# A nanobody against a phosphate ABC transporter substrate-binding protein

A methionine projects from a helix of this Pseudomonadota protein, offering a binder its flexible, hydrophobic side chain. Beside the helix runs a strand with backbone groups available for hydrogen bonding. Every structure and binding outcome here is predicted, and none is measured.

The target: MNEPHISLPMYDWPELQCHTDQFHALLKASLGDRGFNASNRLERDRENFDIWQDKHLLMSQTCGLPFVKFLKEKVSLIGTPAYDIECGAGSYYSVIVVHKDASASSMDDLKGKKYAYNENTSQSGYYALQYTLSLMENAATHFGASCKSGSHRQSIQAVASGKADFAAIDAISWKHATRHEAESRHLRVIGKTPPTPGLPYITRPRSANECDTLHMAVIDAMMALNETTRDALLLTGFAKTNLIDYRVIEERMQCVQQEFGPMS

The starting nanobody: QVQLQESGGGLVQAGGSLRLSCAASGSVRYIYNAGWYRQAPGKQRELLASIKLDGGTDYADSVKDRFTISRDNAKNTVYLQINSLKPEDTAVYYCNSFIYTDSDPYLWYWGQGTQVTVSS

Backbone model:
């Protein structure tokens, strides 16, 4: 019968896919050592929400917002990877980027400016920006028009081309872009959003003991990664996180809704 | 917070030897896998040797007859004995270790490096 697939969709850029495949092979091996058999093929063809809601889900990565809003009662949490960014392990943030020739140097300089966002369900590309706005003393600091780009990489391209004036880009995607997206050379960072827990690894509903076993299998795979692959994927390790850690994402959404809610 | 610190570098004549140490400090429970790397100016960082918790070792072909990695788990320290040194061994030497503490996740840590300079 068909073994279930592992899926690692969040940072699987074309330039990185050979490295993602190497990590997948180690994940498959460490899971197999612990009695969890996975397909030889990494899942790349199915839509993320279909994967995340699959009743046979072995392992995938999801975003914090989909997790807290739609998945937390339908999946079990394995843990949260740590990335090579300046943040606590298992956390991340967004950078605010503008064209290098723009005069803006702070969020206050972006009043009336057009922003690009990847998806309207994105913590890092949409809600992180809205929360940062809600902290500013003048809530009337409305940005101008907006455009949905489809991805963090496409948001970078939109700012570089002048299609948008600025964007919030998840810091891991930004670091990948500085290496692999030539358009990033035309941008500069003017700010950062408050951090949240990062993009968790999830599985179908399982016992606490099974989740601990899956957690240790990921640890074994992280330990086995060679330095070249770790660096390419920006992976530094794996953090034990729980549902309570992710509540901050919901709390910040509620703060955004209170500041900007029925006014839309 | 966990820190890795390399020591034992310095200036040495060709044909000489040095013993490099990488001591982990902080709330370290276990050092799991560890490795020694080097980087010369203008060159890419290269893996020289690795050691597992159980003592299993692996070496780059370029150094396997001259370099020996070892560990002392009681001292949370990993060593690299570097013998028969040549001018091309001149580089900054780094350790990289996968470490568990009670207060931190399982992470790969880098040391700050120690300079080895081999004179002809």
């Amino acid at each position: 019968m068909n073994e279930p697939h592992i899926s690692l969709p969040m940072y699987d850029w074309p330039e990185l896919q050979c490295h993602t495949d190497q990590f997948h092979a180690l994940l498959k091996a460490s899971l197999g050592d612990r009695g969890f058999n996975a397909s030889n093929r990494l899942e790349r063809d199915r839509e993320n929400f279909d994967i995340w809601q699959d009743k046979h889900l072995l392992m995938s990565q999801t975003c914090g917002l989909p997790f807290v809003k739609f998945l937390k009662e339908k999946v079990s949490l394995i843990g949260t990877p740590a990335y090579d960014i300046e943040c606590g392990a298992g956390s991340y943030y967004s950078v605010i980027v503008v064209h290098k020739d723009a005069s803006a140097s702070s969020m206050d300089d972006l009043k009336g400016k057009k922003y690009a966002y990847n998806e309207n369900t994105s913590q890092s590309g949409y809600y992180a920006l809205q929360y940062t706005l809600s902290l500013m003393e003048n809530a009337a600091t409305h940005f101008g028009a907006s455009c949905k780009s489809g991805s963090h990489r496409q948001s970078i391209q939109a700012v570089a081309s002048g299609k948008a004036d600025f964007a919030a880009i998840d810091a891991i995607s930004w670091k990948h872009a500085t290496r692999h997206e030539a358009e990033s050379r035309h941008l500069r960072v003017i700010g950062k959003t408050p951090p949240t827990p990062g993009l968790p690894y999830i599985t179908r509903p399982r016992s606490a003991n099974e989740c601990d076993t899956l957690h240790m299998a990921v640890i074994d795979a992280m330990m086995a990664l060679n330095e070249t692959t770790r660096d390419a994927l920006l992976l530094t390790g794996f953090a034990k996180t729980n549902l309570i850690d992710y509540r901050v994402i919901e709390e910040r959404m509620q703060c955004v809704q209170q500041e900007f809610g029925p006014m839309s | 917070q966990v820190q890795l610190q390399e020591s034992g570098g310095g200036l040495v004549q060709a044909g000489g030897s040095l013993r490099l140490s990488c001591a982990a400090s902080g709330s370290v429970r276990y050092i799991y896998n560890a490795g020694w790397y080097r980087q010369a100016p203008g060159k890419q960082r290269e893996l020289l040797a690795s050691i597992k918790l159980d003592g299993g070792t692996d070496y780059a072909d370029s150094v396997k007859d001259r370099f020996t990695i070892s560990r002392d788990n009681a001292k949370n320290t990993v060593y690299l004995q570097i013998n028969s040194l040549k001018p091309e061994d001149t580089a900054v030497y780094y350790c990289n270790s996968f470490i568990y503490t009670d207060s931190d996740p399982y992470l790969w840590y880098w040391g700050q490096g120690t300079q080895v300079t081999v004179s002809s």

Numbering runs sequentially along each chain, not by an antibody scheme. The methionine is target M223, and the strand includes target T236 through A239. Edits are always to the nanobody, and each design is compared with the parent sequence, the best so far.

## CDR3 between helix and strand

Q: What do N96->L and Y106->L do together?

A: They are predicted to weaken binding greatly. In the parent, N96 hydrogen-bonds to target R230, while Y106 rests against target I219 and pairs its backbone with target F238. Leucine offers neither a side-chain hydrogen bond nor a ring. The model cannot place this design reliably, and either edit could be responsible.

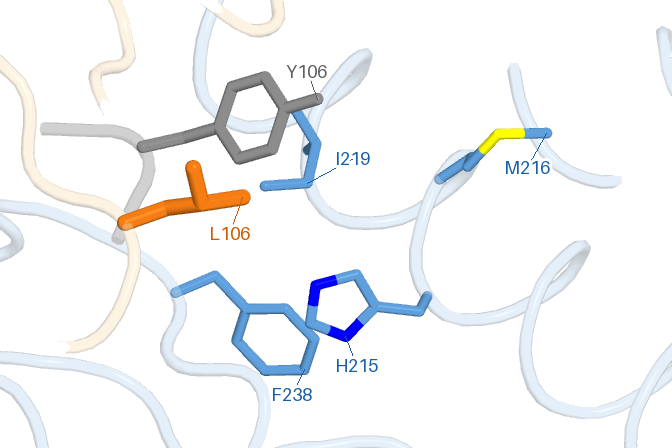
Y106->L near target M216, I219 and F238, with the old side chain gray, the new one orange and target residues blue. Throughout, dashed lines are the polar contacts of just the one model drawn; the text follows the consensus of the predictions, so the two can differ.

Q: How does a design with Y32->H, F98->L and Y106->F fare?

A: It is far less likely to bind, by the model. The parent's Y32, in CDR1, touches target M223, and F98 covers target I219, M222 and M223. Both side chains shrink, and position 106 loses its hydroxyl. With no dependable structure, their effects cannot be separated.

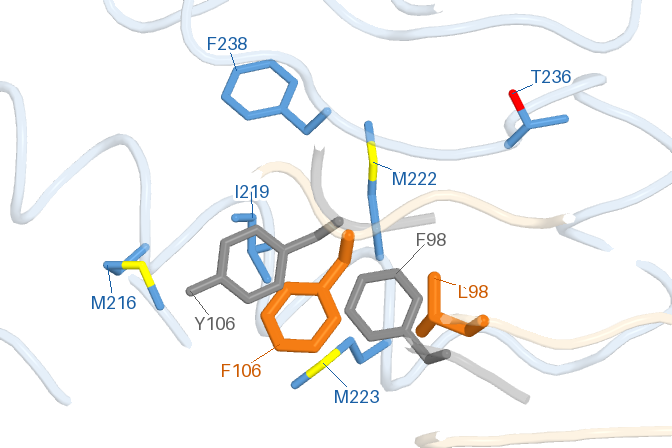
Y106->F and F98->L beside target I219, M222, M223 and F238.

Q: And F98->I alone?

A: The predicted effect is strongly negative, and no convincing complex emerges. Isoleucine is hydrophobic too, but it is shorter and branches close to the backbone. That shape may fit poorly against target I219, M222 and M223.

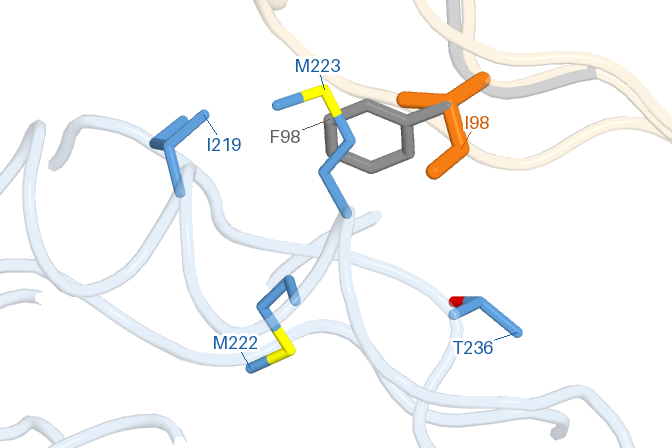
F98->I, overlaid on the parent's pose, with target I219, M222 and M223.

Q: What about Y106->H with W108->Q?

A: The pair is predicted to impair binding severely, leaving the docking uncertain. The parent's W108 lies against target M223 and R230, hydrogen-bonds to the backbone of M222 and pairs its own backbone with T236. Glutamine probably cannot fill the indole's space, though histidine at 106 may share the blame.

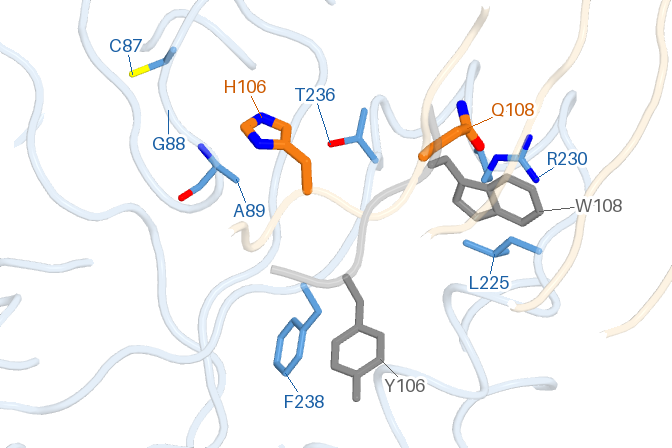
W108->Q and Y106->H, overlaid on the parent's pose, near target R230, T236 and F238.

## The CDR3 loop and its CDR1 neighbours

Q: What happens with P105->V?

A: It is predicted to boost binding. Valine keeps proline's contacts with target A89 and A239, and the nanobody's L107 now reaches target T236. Valine favors an extended backbone, so it may help the loop lie along the target strand. V105 joins the parent sequence.

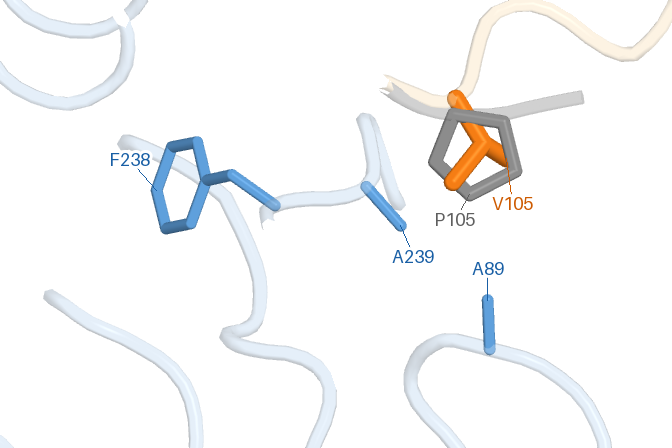
P105->V beside target A89 and A239.

Q: Next come N33->Y and L107->N. What is their effect?

A: The predicted effect is positive, and both are carried forward. Y33 sets a ring against target M223, where asparagine also touched. N107 gives up leucine's contact with target A89 but hydrogen-bonds to T236 and the backbone of G237.

Elsewhere, Y32 gains contact with target I219 and a hydrogen bond to D220, and D104 pairs its backbone with target K240. Framework Y37 leaves target E227. Neither edit can be credited alone.

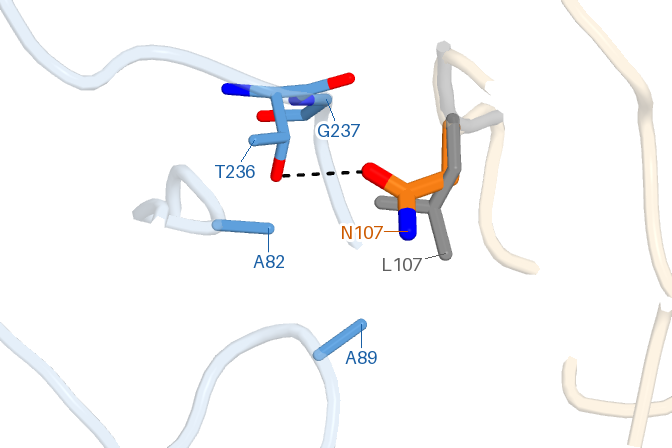
L107->N with target A89, T236 and G237.

Q: Where do Y33->Q and W108->D lead?

A: They are predicted to diminish binding sharply, and the model settles on no trustworthy arrangement. Both remove rings from target M223. Aspartate might seem a partner for target R230, but it would also put a charge beside the methionine, which is plausibly costly.

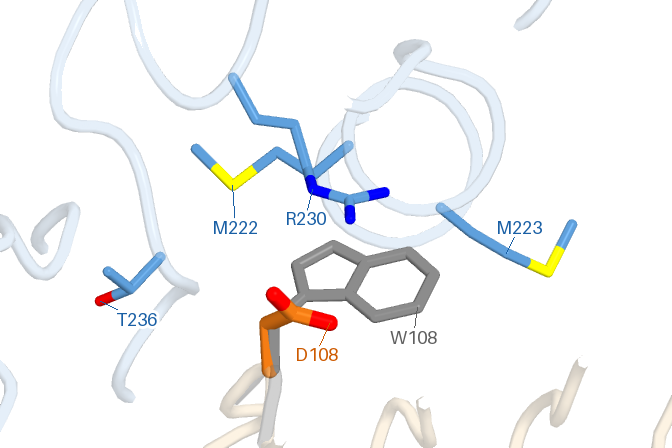
W108->D, overlaid on the parent's pose, among target M222, M223, R230 and T236.

Q: How do the conservative edits Y32->F, D104->N and Y106->F turn out?

A: This design is much less likely to bind, by the model, which cannot position it with confidence. F32 lacks the hydroxyl for a hydrogen bond to target D220. N104 removes a negative charge beside target K240, and F106 drops a hydroxyl while keeping the ring that met target M216 and I219. Any of these could matter.

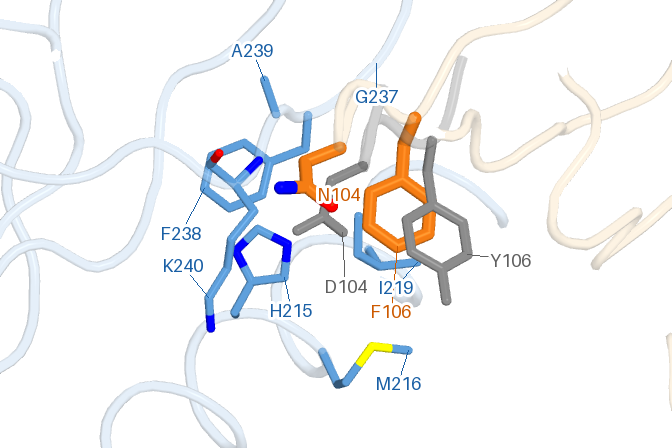
Y106->F and D104->N, overlaid on the parent's pose, near target M216, I219, F238 and K240.

## The hydrophobic face of the helix

Q: What does F98->L do by itself in the current parent?

A: Predicted binding is about unchanged, and the parent keeps F98. Leucine still touches target M223 but loses I219 and G237, and W108 loses its hydrogen bond to target M222. Leucine branches farther out than isoleucine, which may suit this space, although isoleucine was tried in an earlier parent.

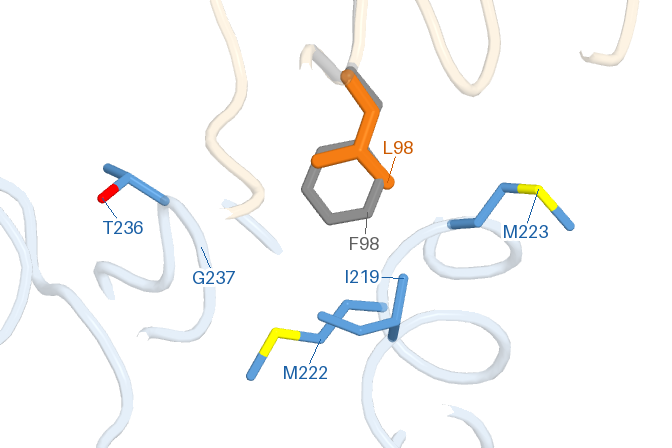
F98->L facing target I219, M223 and G237.

Q: And F98->G?

A: The predicted effect is negative and large, with no credible complex. Glycine leaves no side chain to meet target I219, M223 or G237, and it may loosen the backbone. Together, the variants suggest that position 98 needs hydrophobic bulk of a suitable shape, though not necessarily a ring.

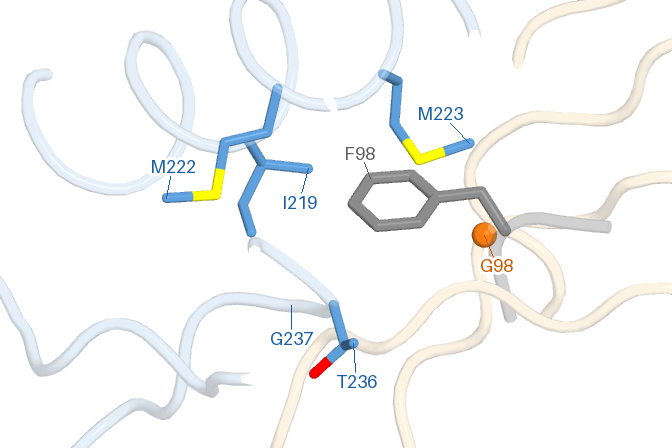
F98->G opposite target I219, M222, M223 and G237.

## CDR1, CDR2 and the edge of the strand

Q: What comes of Y30->S, G56->S and N107->L?

A: They are predicted to strengthen binding, and all three enter the parent sequence. Positions 30 and 56 make no lasting contact with the target, before or after. L107 trades asparagine's hydrogen bonds to target T236 and G237 for contact with A89. K52, in CDR2, now reaches target M223, while W108 loses its hydrogen bond to target M222.

The contacts do not clearly explain the gain, and the serines may act indirectly. Since position 107 has changed in both directions within favored designs, neither residue is shown to be superior.

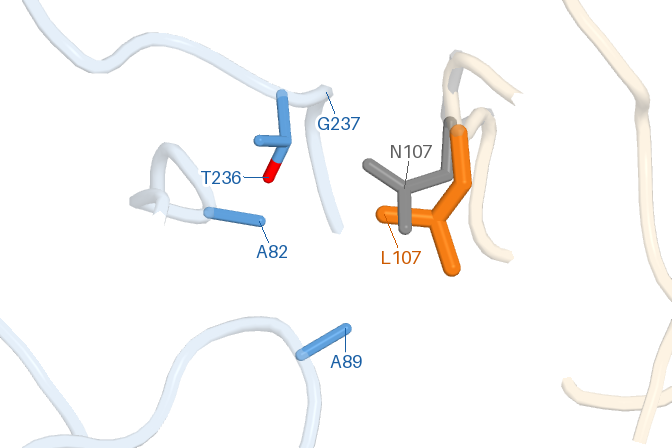
N107->L beside target A89, T236 and G237.

Q: How about Y33->R with L107->M?

A: They are predicted to diminish binding. R33 touches target M223 and hydrogen-bonds to its backbone, M107 reaches target T236 as well as A89, and W108 regains its bond to target M222. However, Y32 loses target M216 and F98 loses target G237. The added hydrogen bonds may not repay looser packing.

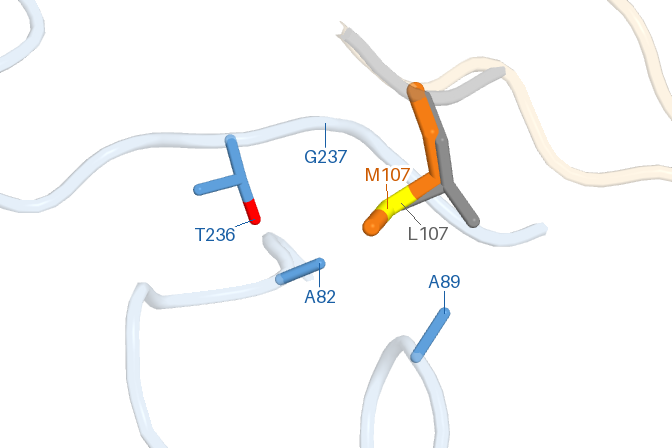
L107->M with target A89, T236 and G237.

Q: What is the result of Y32->H and N96->T?

A: This design is less likely to bind, by the model. Y32 spanned target M216, I219 and M223 and hydrogen-bonded to D220, whereas H32 only grazes M223. T96 merely brushes target R230, where asparagine made a hydrogen bond. Both replacements seem too short. W108 recovers its bond to target M222, but K52, F98 and Y106 each shed a contact.

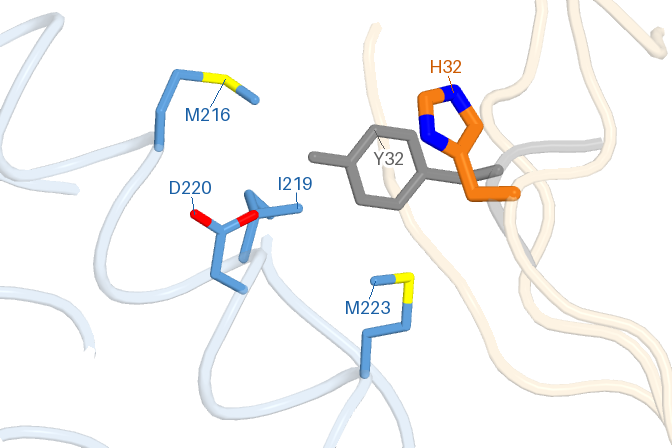
Y32->H along target M216, I219, D220 and M223.

Q: What do Y33->G, D104->E and Y106->K do?

A: They are predicted to impair binding heavily. G33 no longer reaches target M223, and E104 loses its backbone pairing with target K240. K106 keeps target I219 and the pairing with F238 but misses M216. K52 and F98 also lose target M223 and M222, respectively, while L107 gains G237. Thinner coverage of the helix is a plausible cause, though no edit is isolated.

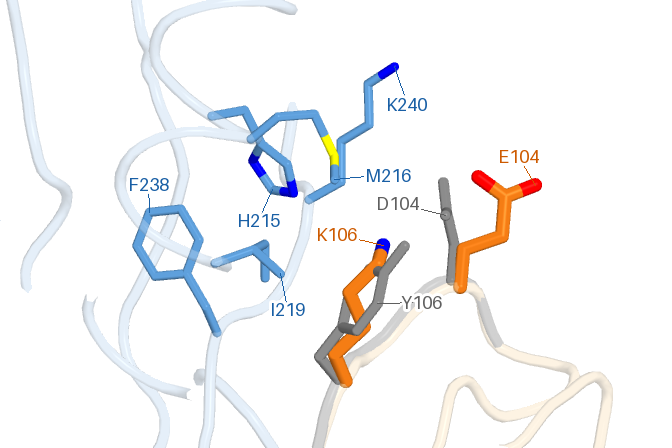
Y106->K and D104->E near target M216, I219, F238 and K240.

## The whole interface

The best design carries Y30->S, N33->Y, G56->S and P105->V. It has a confidently modelled interface and is far more likely to bind than the start, by the model.

Its sequence: QVQLQESGGGLVQAGGSLRLSCAASGSVRSIYYAGWYRQAPGKQRELLASIKLDGSTDYADSVKDRFTISRDNAKNTVYLQINSLKPEDTAVYYCNSFIYTDSDVYLWYWGQGTQVTVSS

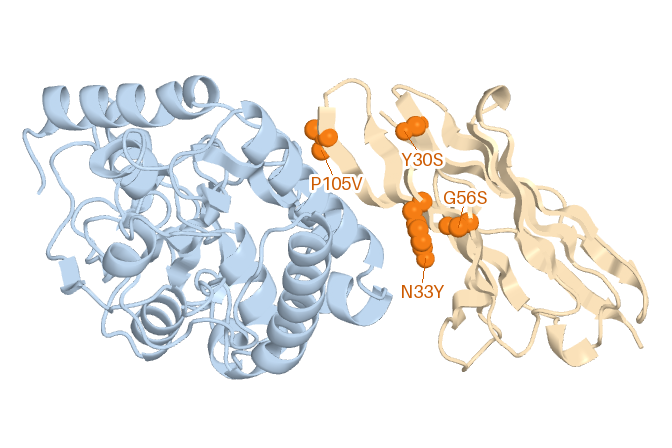
The final complex, with the target pale blue, the nanobody pale orange and side chains that differ from the start as orange spheres.

The predictions favor covering the target's hydrophobic helix face, M216, I219, M222 and M223, with large side chains: Y32, Y33, F98, Y106 and W108. Leucine is tolerated at 98, while isoleucine and glycine each carry a large predicted cost. The other rings were only replaced alongside other edits, so their individual importance is less certain.

Along the strand and adjoining loop, the favored design pairs the backbones of D104, Y106 and W108 with target K240, F238 and T236. Valine is preferred to proline at 105, against target A89 and A239, and position 107 accepts leucine or asparagine.

Around this core, polar groups meet the target's charges: Y32 with D220, N96 with R230 and framework R45 in a salt bridge with E227. The predictions argue against shortening the side chains at 32 and 96 together, and against trading the rings on the helix for small or charged residues.